User: The target is the replicative DNA helicase loader DnaB from Bacillales.

Target sequence: MLNLLNDPDFMQKCETVSPLDMVKYLTGGNIRGLEKIALGALANRKQLPPNVVNVLIVYFFSTFANKVYDRNDLARLYDYWASNHVYSFGKAQEMTAEDIEKVLAGLK

Starting nanobody, numbered sequentially: EVQLVESGGGLVQPGGSLTLSCAASGFTLSNNAMAWYRQAPGKKRELVAGILVNGHALYMDSVKGRFTISRDNAKNSVYLQMNSLRAEDTAVYYCATYKGRFAVTFSESDVALWGQGTLVTVSS

Predicted complex (target, then binder):
Amino acid sequence: MLNLLNDPDFMQKCETVSPLDMVKYLTGGNIRGLEKIALGALANRKQLPPNVVNVLIVYFFSTFANKVYDRNDLARLYDYWASNHVYSFGKAQEMTAEDIEKVLAGLK
Amino acid sequence: EVQLVESGGGLVQPGGSLTLSCAASGFTLSNNAMAWYRQAPGKKRELVAGILVNGHALYMDSVKGRFTISRDNAKNSVYLQMNSLRAEDTAVYYCATYKGRFAVTFSESDVALWGQGTLVTVSS
């Protein structure tokens, strides 16, 4: 099974690219309204390093690529990761083993 | 009406090259992650390569360095350039599309549409 988060070239991009530019990269520049709103909810959050935020974004939007989500769900997951001290790329990768839908259900 | 059509398969000698094509009709593939899979006789279908909407490509180790996946959104097509072919590459090759723009794992369970396949035979 291929996993983008284990690809060295993609891992390096996570280290160097802002969260907004990461979404532009993944979407080919075609950001949808709900995606922009969800990203906007992170605007005042500064606890997690940008590379961790990039892992979170990729994990979230890939999970919900064809599913319904709340405009605040990304921010809820951010705060959950912050409360779990997810401050490194490696820890962020470990966190992606969780069932994000079950995690979010517990936070609402 | 909505379909993927593969072409370019055939018989080739070991060390040879082939280019597979996959044309989408009835929808525009520019907003979909795409992949090539293959199924050898008596084997499970396996992922070969995947490509994101932005052109970022991933490869299974068995083909890395020999195969190149690419997309041409203007032609509504995806390609697989296969070089240095080996007998173990003999299989029916399938083009696949995913529903979403964000394909991270390229899981077969997330495939929304399959082509009918094109046979590649590598034989001396």
């Amino acid at each position: 099974m291929l996993n983008l988060l284990n690809d060295p070239d993609f891992m390096q991009k996570c280290e160097t690219v802002s969260p907004l530019d990461m979404v532009k990269y993944l979407t080919g520049g075609n950001i949808r309204g709900l995606e922009k709103i969800a990203l906007g909810a992170l605007a005042n959050r500064k606890q997690l390093p940008p590379n961790v935020v990039n892992v979170l974004i990729v994990y979230f939007f890939s999970t919900f690529a064809n599913k319904v989500y709340d405009r605040n769900d990304l921010a809820r997951l951010y705060d959950y990761w912050a409360s779990n001290h997810v401050y490194s790329f490696g820890k962020a990768q470990e966190m992606t083993a969780e069932d994000i839908e079950k995690v979010l259900a517990g936070l609402k | 009406e909505v379909q993927l059509v593969e072409s370019g398969g055939g018989l080739v000698q070991p060390g040879g090259s082939l280019t597979l094509s996959c044309a989408a009709s009835g929808f525009t593939l520019s907003n979909n992650a795409m992949a090539w899979y293959r199924q050898a006789p008596g084997k499970k279908r396996e992922l070969v390569a995947g490509i994101l909407v932005n052109g970022h490509a991933l490869y299974m180790d068995s083909v890395k360095g020999r195969f190149t996946i690419s997309r041409d959104n203007a032609k509504n097509s995806v390609y697989l350039q296969m070089n240095s072919l080996r007998a173990e590459d003999t299989a029916v090759y399938y083009c696949a599309t995913y529903k979403g723009r964000f394909a991270v794992t390229f899981s077969e369970s997330d495939v929304a549409l399959w082509g009918q396949g094109t046979l590649v035979t590598v034989s001396s």

All structures and binding effects here are computed, and none is measured. What does Arg101→Glu in the binder's CDR3 do?

Model: It is predicted to weaken binding, so the starting design remains the template, the best design so far. Arg101 forms a salt bridge with target Glu35 and a hydrogen bond to the Asn30 backbone. Glutamate might repel Glu35, but the variant cannot be placed reliably enough to tell.

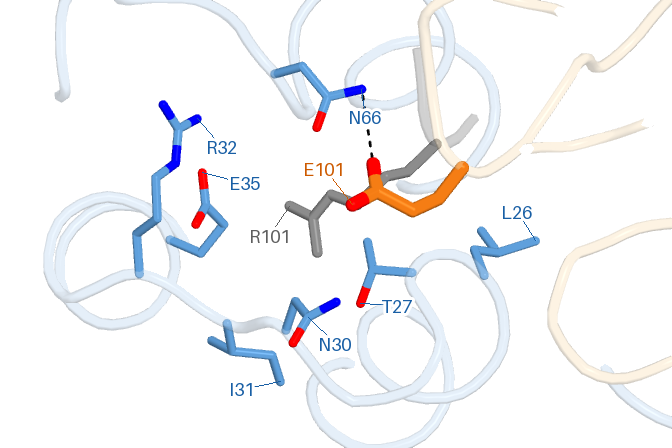
Arg101→Glu, with the old side chain gray, the new one orange, and target residues including Asn30, Arg32 and Glu35 blue. These views use one predicted model apiece and draw its polar contacts as dashes; the discussion ignores those that don't recur across predictions.

User: What about Val53→His in CDR2?

Model: Predicted binding is essentially unchanged, and the template keeps valine. Both residues rest against target Thr27, while histidine adds packing on Leu26 and hydrogen bonds to the Leu26 and Gly28 backbones. Binder Thr105 loses contact with target Met1, which may offset those gains.

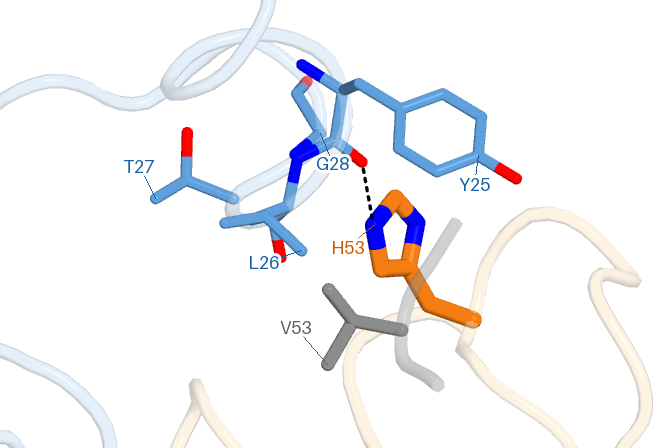
Val53→His beside target Leu26, Thr27 and Gly28.

User: And His56→Phe, in the same loop?

Model: This leaves predicted binding about the same and is not kept. Histidine hydrogen-bonds to target Asp7 and Tyr25. Phenylalanine cannot, but its packing against Leu4, Asp7, Asp9 and Phe10 may compensate.

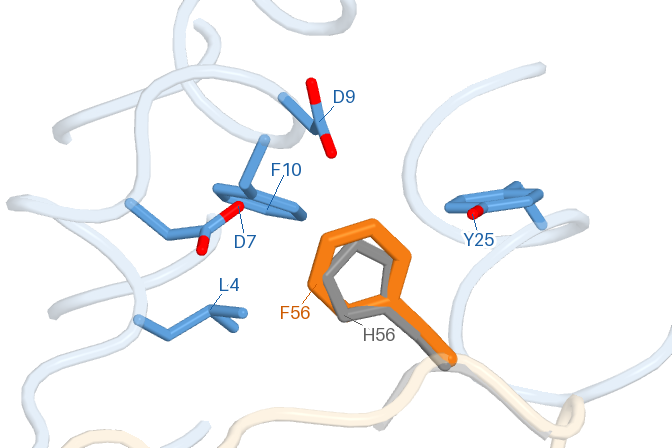
His56→Phe among target Leu4, Asp7, Asp9, Phe10 and Tyr25.

User: Does Tyr59→Arg in CDR2 matter?

Model: No real change in binding is predicted, so tyrosine stays. Either side chain only grazes target Leu2, which probably explains why such different chemistry is tolerated.

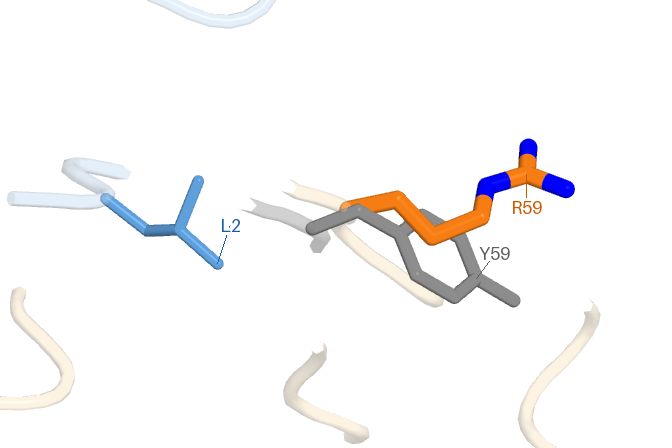
Binder Tyr59→Arg near target Leu2.

User: What happens with Gly50→Ile + Phe102→Val + Val104→Ile?

Model: The combination is predicted to strengthen binding and becomes the template. In CDR2, Ile50 packs against target Leu2, which glycine hardly reaches. In CDR3, the smaller Val102 retains target Leu26 and Ser62 but gives up Thr27 and Phe61.

Ile104 preserves a backbone-to-backbone hydrogen bond with target Leu4 and packing on Leu5, while exchanging Ser62 for target Val58, Tyr59 and Thr96. The two isoleucines plausibly bury more nonpolar surface, though no single substitution can take the credit.

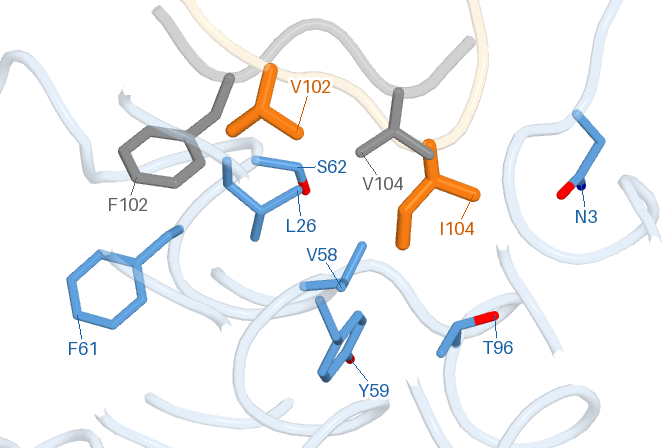
Val104→Ile + Phe102→Val with target Leu26, Val58, Tyr59, Phe61, Ser62 and Thr96.

User: How does His56→Phe fare on this template?

Model: Here it is predicted to impair binding and is set aside. Phenylalanine keeps the packing on target Asp9, Phe10 and Tyr25 and adds Leu4, but forfeits the hydrogen bonds to Asp7 and Tyr25. Elsewhere, binder Lys64 gains a salt bridge to target Asp7, and binder Met60 leaves target Leu2. The cost of trading hydrogen bonds for packing seems to depend on the rest of the interface.

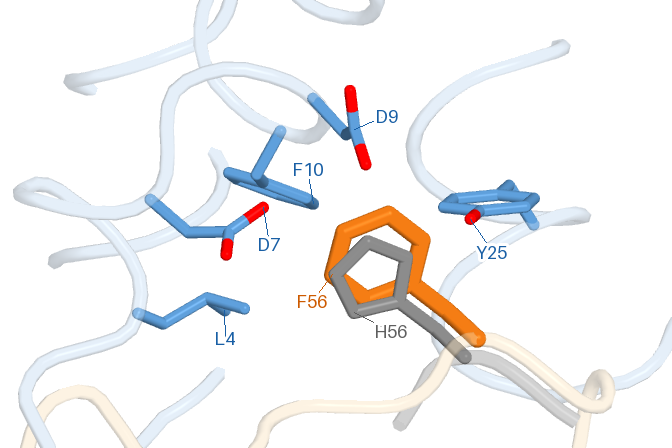
His56→Phe beside target Asp7, Asp9, Phe10 and Tyr25.

User: What about His56→Arg + Tyr59→Phe + Arg101→Thr?

Model: Predicted binding is sharply reduced, and the template stands. No dependable bound structure emerges. The substitutions put at risk His56's hydrogen bonds to target Asp7 and Tyr25 and Arg101's to the target Asn30 backbone. Those positions are likelier causes than the peripheral binder Tyr59, but the effects cannot be separated.

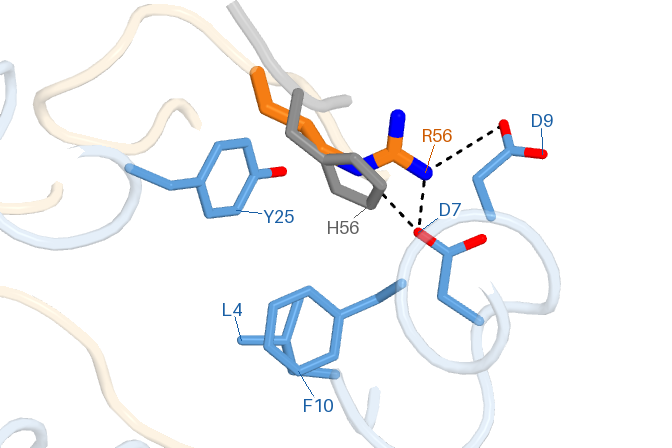
His56→Arg with target Asp7, Asp9, Phe10 and Tyr25.

User: And Phe106→Leu in CDR3?

Model: It is predicted to weaken binding greatly, so phenylalanine stays. Phe106 only brushes target Met1 and Leu2, and the variant's placement is uncertain, so the contacts do not explain this. The ring might support the shape of CDR3.

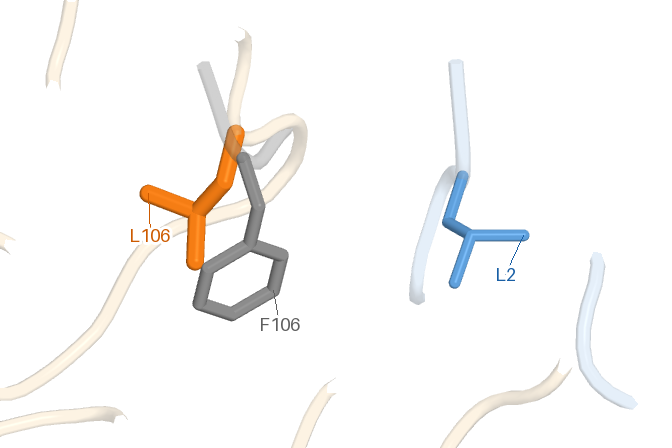
Phe106→Leu near target Leu2.

User: What does His56→Trp do?

Model: Predicted binding is reduced, and the variant is dropped. Its contacts cannot be assigned with confidence. The bulky indole may not fit where histidine's small ring links target Asp7 and Tyr25.

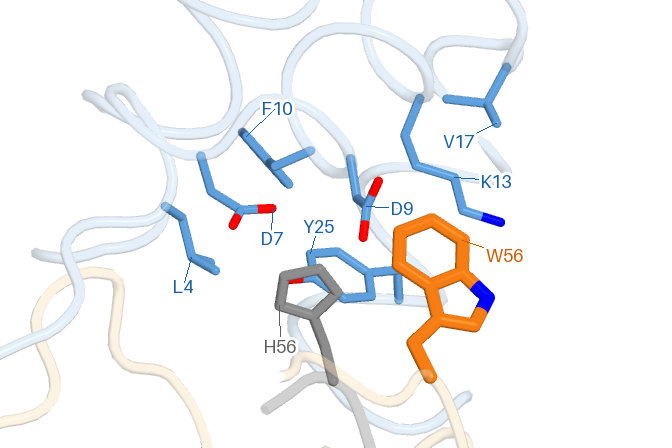
His56→Trp among target Asp7, Phe10, Lys13, Val17 and Tyr25.

User: And His56→Tyr?

Model: Tyrosine is also predicted to impair binding, leaving histidine in place. It hydrogen-bonds to target Asp7 and the Phe10 backbone and packs against Leu4, but no longer engages Tyr25. Histidine may suit this site because it can bond to Asp7 and Tyr25 at once.

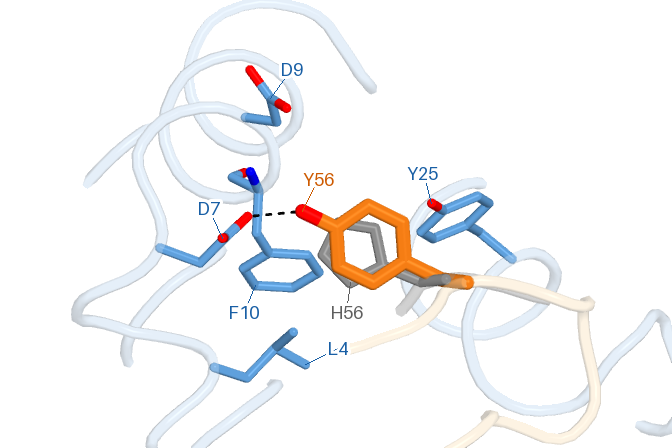
His56→Tyr with target Leu4, Asp7, Phe10 and Tyr25.

User: How about Arg101→Tyr?

Model: This substitution is predicted to improve binding and joins the template. Arginine lies against target Thr27 and hydrogen-bonds to the Asn30 backbone. Tyrosine gives up that bond, keeps Thr27 and adds Leu26 and Ala65. A rigid aromatic ring probably covers this largely nonpolar patch better than a flexible, charged chain does.

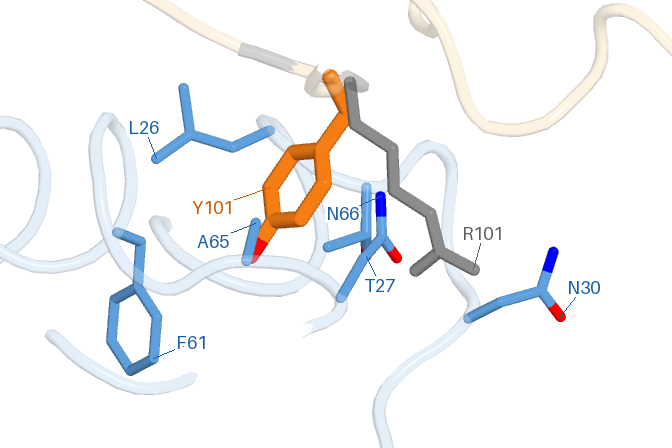
Arg101→Tyr beside target Leu26, Thr27, Asn30 and Ala65.

User: What comes of Leu58→Ile + Tyr101→Pro + Ile104→Leu?

Model: Together they are predicted to weaken binding, and none is kept. In CDR2, Ile58 retains target Leu2, Leu4 and Asp7. Pro101, however, loses target Leu26. Leu104 holds the backbone bond to target Leu4 and the Leu5 contact but loses target Val58, Tyr59 and Thr96. Thinner CDR3 packing is a likely cause: leucine matches isoleucine in size, but branches differently and need not fill the same space.

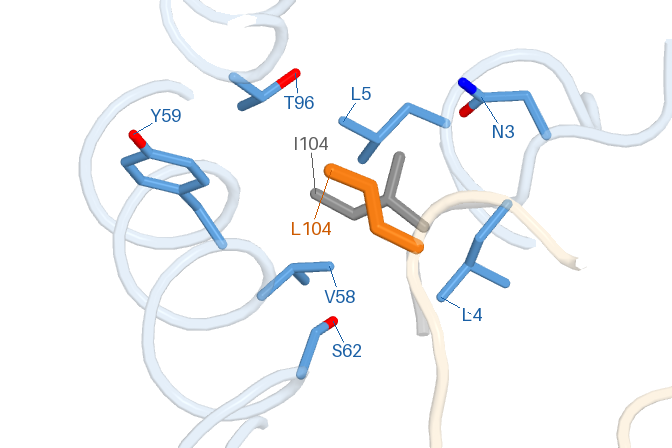
Ile104→Leu with target Leu4, Leu5, Val58, Tyr59 and Thr96.

User: And Ile50→Thr + Leu58→Tyr + Gly100→Ala?

Model: Predicted binding falls steeply, so the template is retained. Ile50 and Leu58 both lie against target Leu2, where a polar threonine or a larger tyrosine could fit poorly. Gly100 has no lasting target contact but may let CDR3 bend. Without a reliable bound structure, all three remain possible causes.

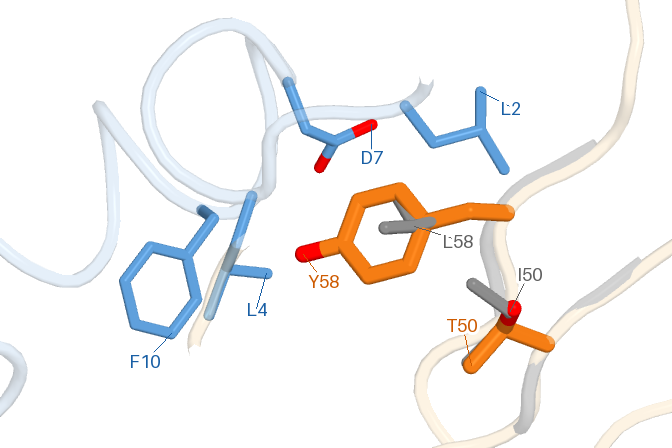
Leu58→Tyr + Ile50→Thr, laid onto the template's pose, with target Leu2, Leu4, Asp7 and Phe10.

User: What does Val53→Thr do?

Model: It is predicted to impair binding and is not adopted. In this template valine only skims target Leu26, Thr27 and Gly28, and threonine, similar in shape but polar, skims just Leu26. Such faint contacts offer no clear explanation.

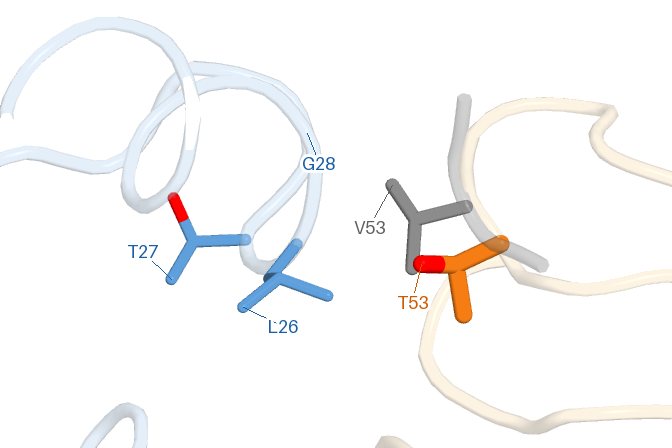
Val53→Thr near target Leu26, Thr27 and Gly28.

User: And Val53→Tyr?

Model: Predicted binding is reduced, so valine stays. Tyrosine settles against target Gly28, but binder Leu52 loses target Leu4, and binder Asn54 and His56 both lose their hydrogen bonds to target Tyr25. Accommodating the large ring appears to disturb the rest of CDR2.

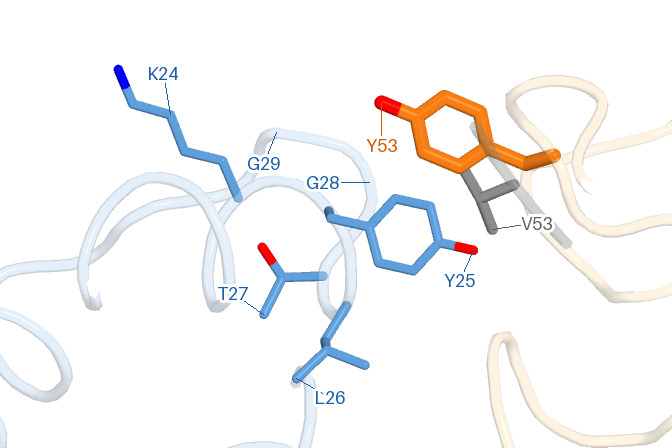
Val53→Tyr beside target Tyr25, Leu26, Thr27 and Gly28.

User: How does Leu52→Val + Asn54→Met + Leu58→Arg fare?

Model: This set is predicted to weaken binding severely and is discarded. The complex is too uncertain to read, but each substitution carries a risk. Valine shortens the reach to target Leu4, methionine lacks asparagine's amide for bonding to the target Tyr25 backbone, and arginine brings charge to target Leu2 and Leu4, even though Asp7 is nearby.

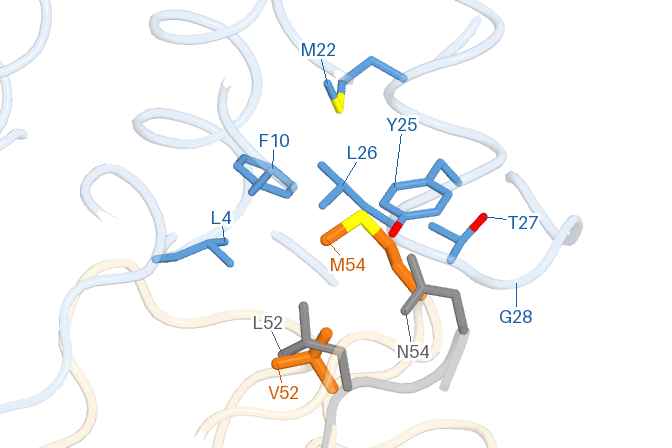
Asn54→Met + Leu52→Val, laid onto the template's pose, with target Leu4, Phe10, Met22 and Tyr25.

User: What about His56→Val + Leu58→Ile + Thr105→His?

Model: Predicted binding is greatly reduced, and the template stands. Valine cannot supply histidine's hydrogen bonds, and His105 in CDR3 may crowd target Met1 and Asn3, against which threonine sits. Ile58 keeps its contacts in the earlier combination but is never seen alone. With no trustworthy placement, the cause stays open.

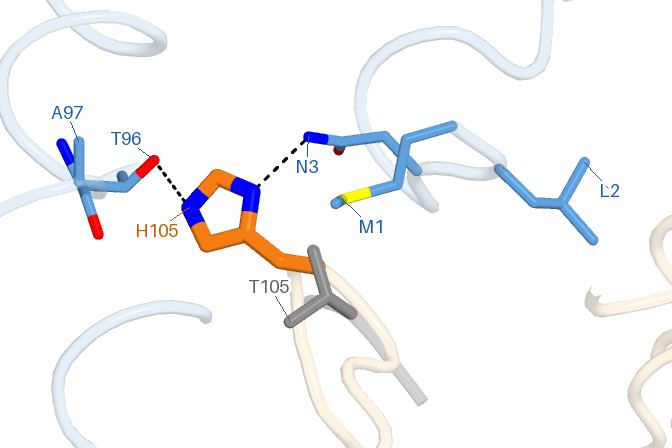
Thr105→His near target Met1, Leu2, Asn3 and Thr96.

User: What does Lys99→Leu in CDR3 do?

Model: Leucine is predicted to strengthen binding and enters the template. Lysine scarcely meets target Asn66, whereas the backbones of Leu99 and of binder Asn31, in CDR1, now both hydrogen-bond to it. Binder Tyr101 and Val102 gain packing on target Phe61, although binder Ile50 loses target Leu2. Since the gains involve backbone atoms and other residues, leucine probably acts indirectly, by changing how the loops sit.

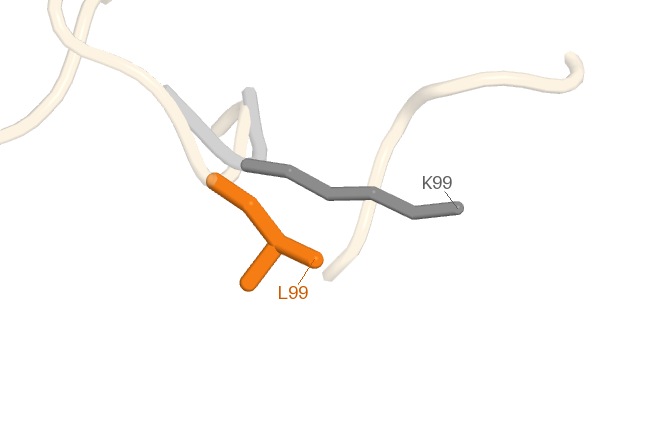
Lys99→Leu, with no target residue close enough to be drawn.

User: And Tyr101→Lys?

Model: It is predicted to impair binding heavily, so tyrosine stays. Tyr101 spans target Leu26, Thr27, Phe61, Ala65 and Asn66, while lysine finds no stable partner. The hydrogen bonds from binder Asn31 and Leu99 to target Asn66 also vanish, though Ile50 regains target Leu2. The ring may help hold this whole region in place.

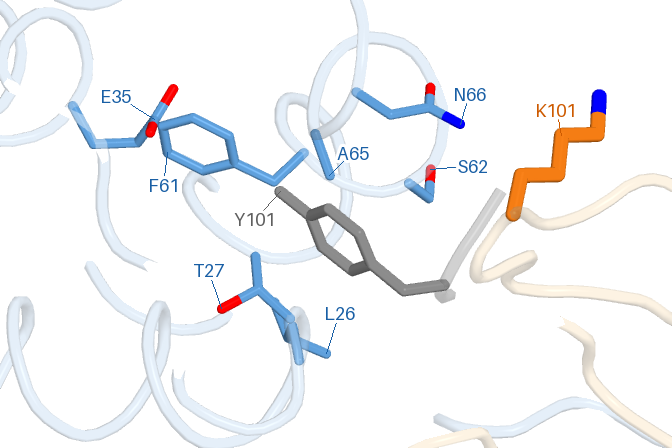
Tyr101→Lys with target Leu26, Thr27, Phe61, Ala65 and Asn66.

User: Which design ranks best overall, and what does this target want from a binder?

Model: The best carries Gly50→Ile + Lys99→Leu + Arg101→Tyr + Phe102→Val + Val104→Ile. Its predicted binding is greatly improved over the start, with moderate confidence in the modelled interface.

Its sequence: EVQLVESGGGLVQPGGSLTLSCAASGFTLSNNAMAWYRQAPGKKRELVAIILVNGHALYMDSVKGRFTISRDNAKNSVYLQMNSLRAEDTAVYYCATYLGYVAITFSESDVALWGQGTLVTVSS

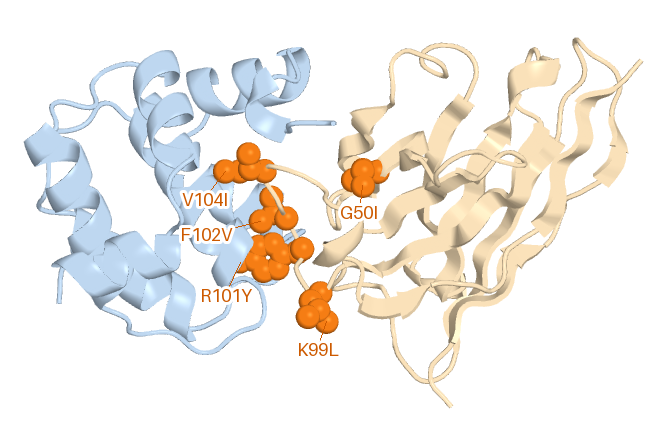
The whole final complex, with the target pale blue, the binder pale orange and side chains that differ from the start as orange spheres.

The predictions favor closely fitted nonpolar packing supported by specific hydrogen bonds. In CDR3, that means aromatic Tyr101 and compact Val102 over target Leu26 and Phe61, and uncharged Leu99, whose backbone joins that of binder Asn31 in bonding to target Asn66. Ile104 pairs with the target Leu4 backbone and reaches target Val58, Tyr59 and Thr96, while small Thr105 sits against target Met1 and Asn3. Support for Ile50, Val102 and Ile104 applies only to the group.

In CDR2, the predictions favor polar His56 between target Asp7 and Tyr25, with Asn54 bonded to the Tyr25 backbone. Hydrophobic binder Leu52 and Leu58, together with framework Leu47 and Met60, cover target Leu2 and Leu4.

They disfavor charge at binder position 101, larger aromatic rings at 56 once the isoleucines and Val102 are in place, threonine or tyrosine at 53, and leucine in place of Phe106, which appears to matter despite having almost no contact with the target.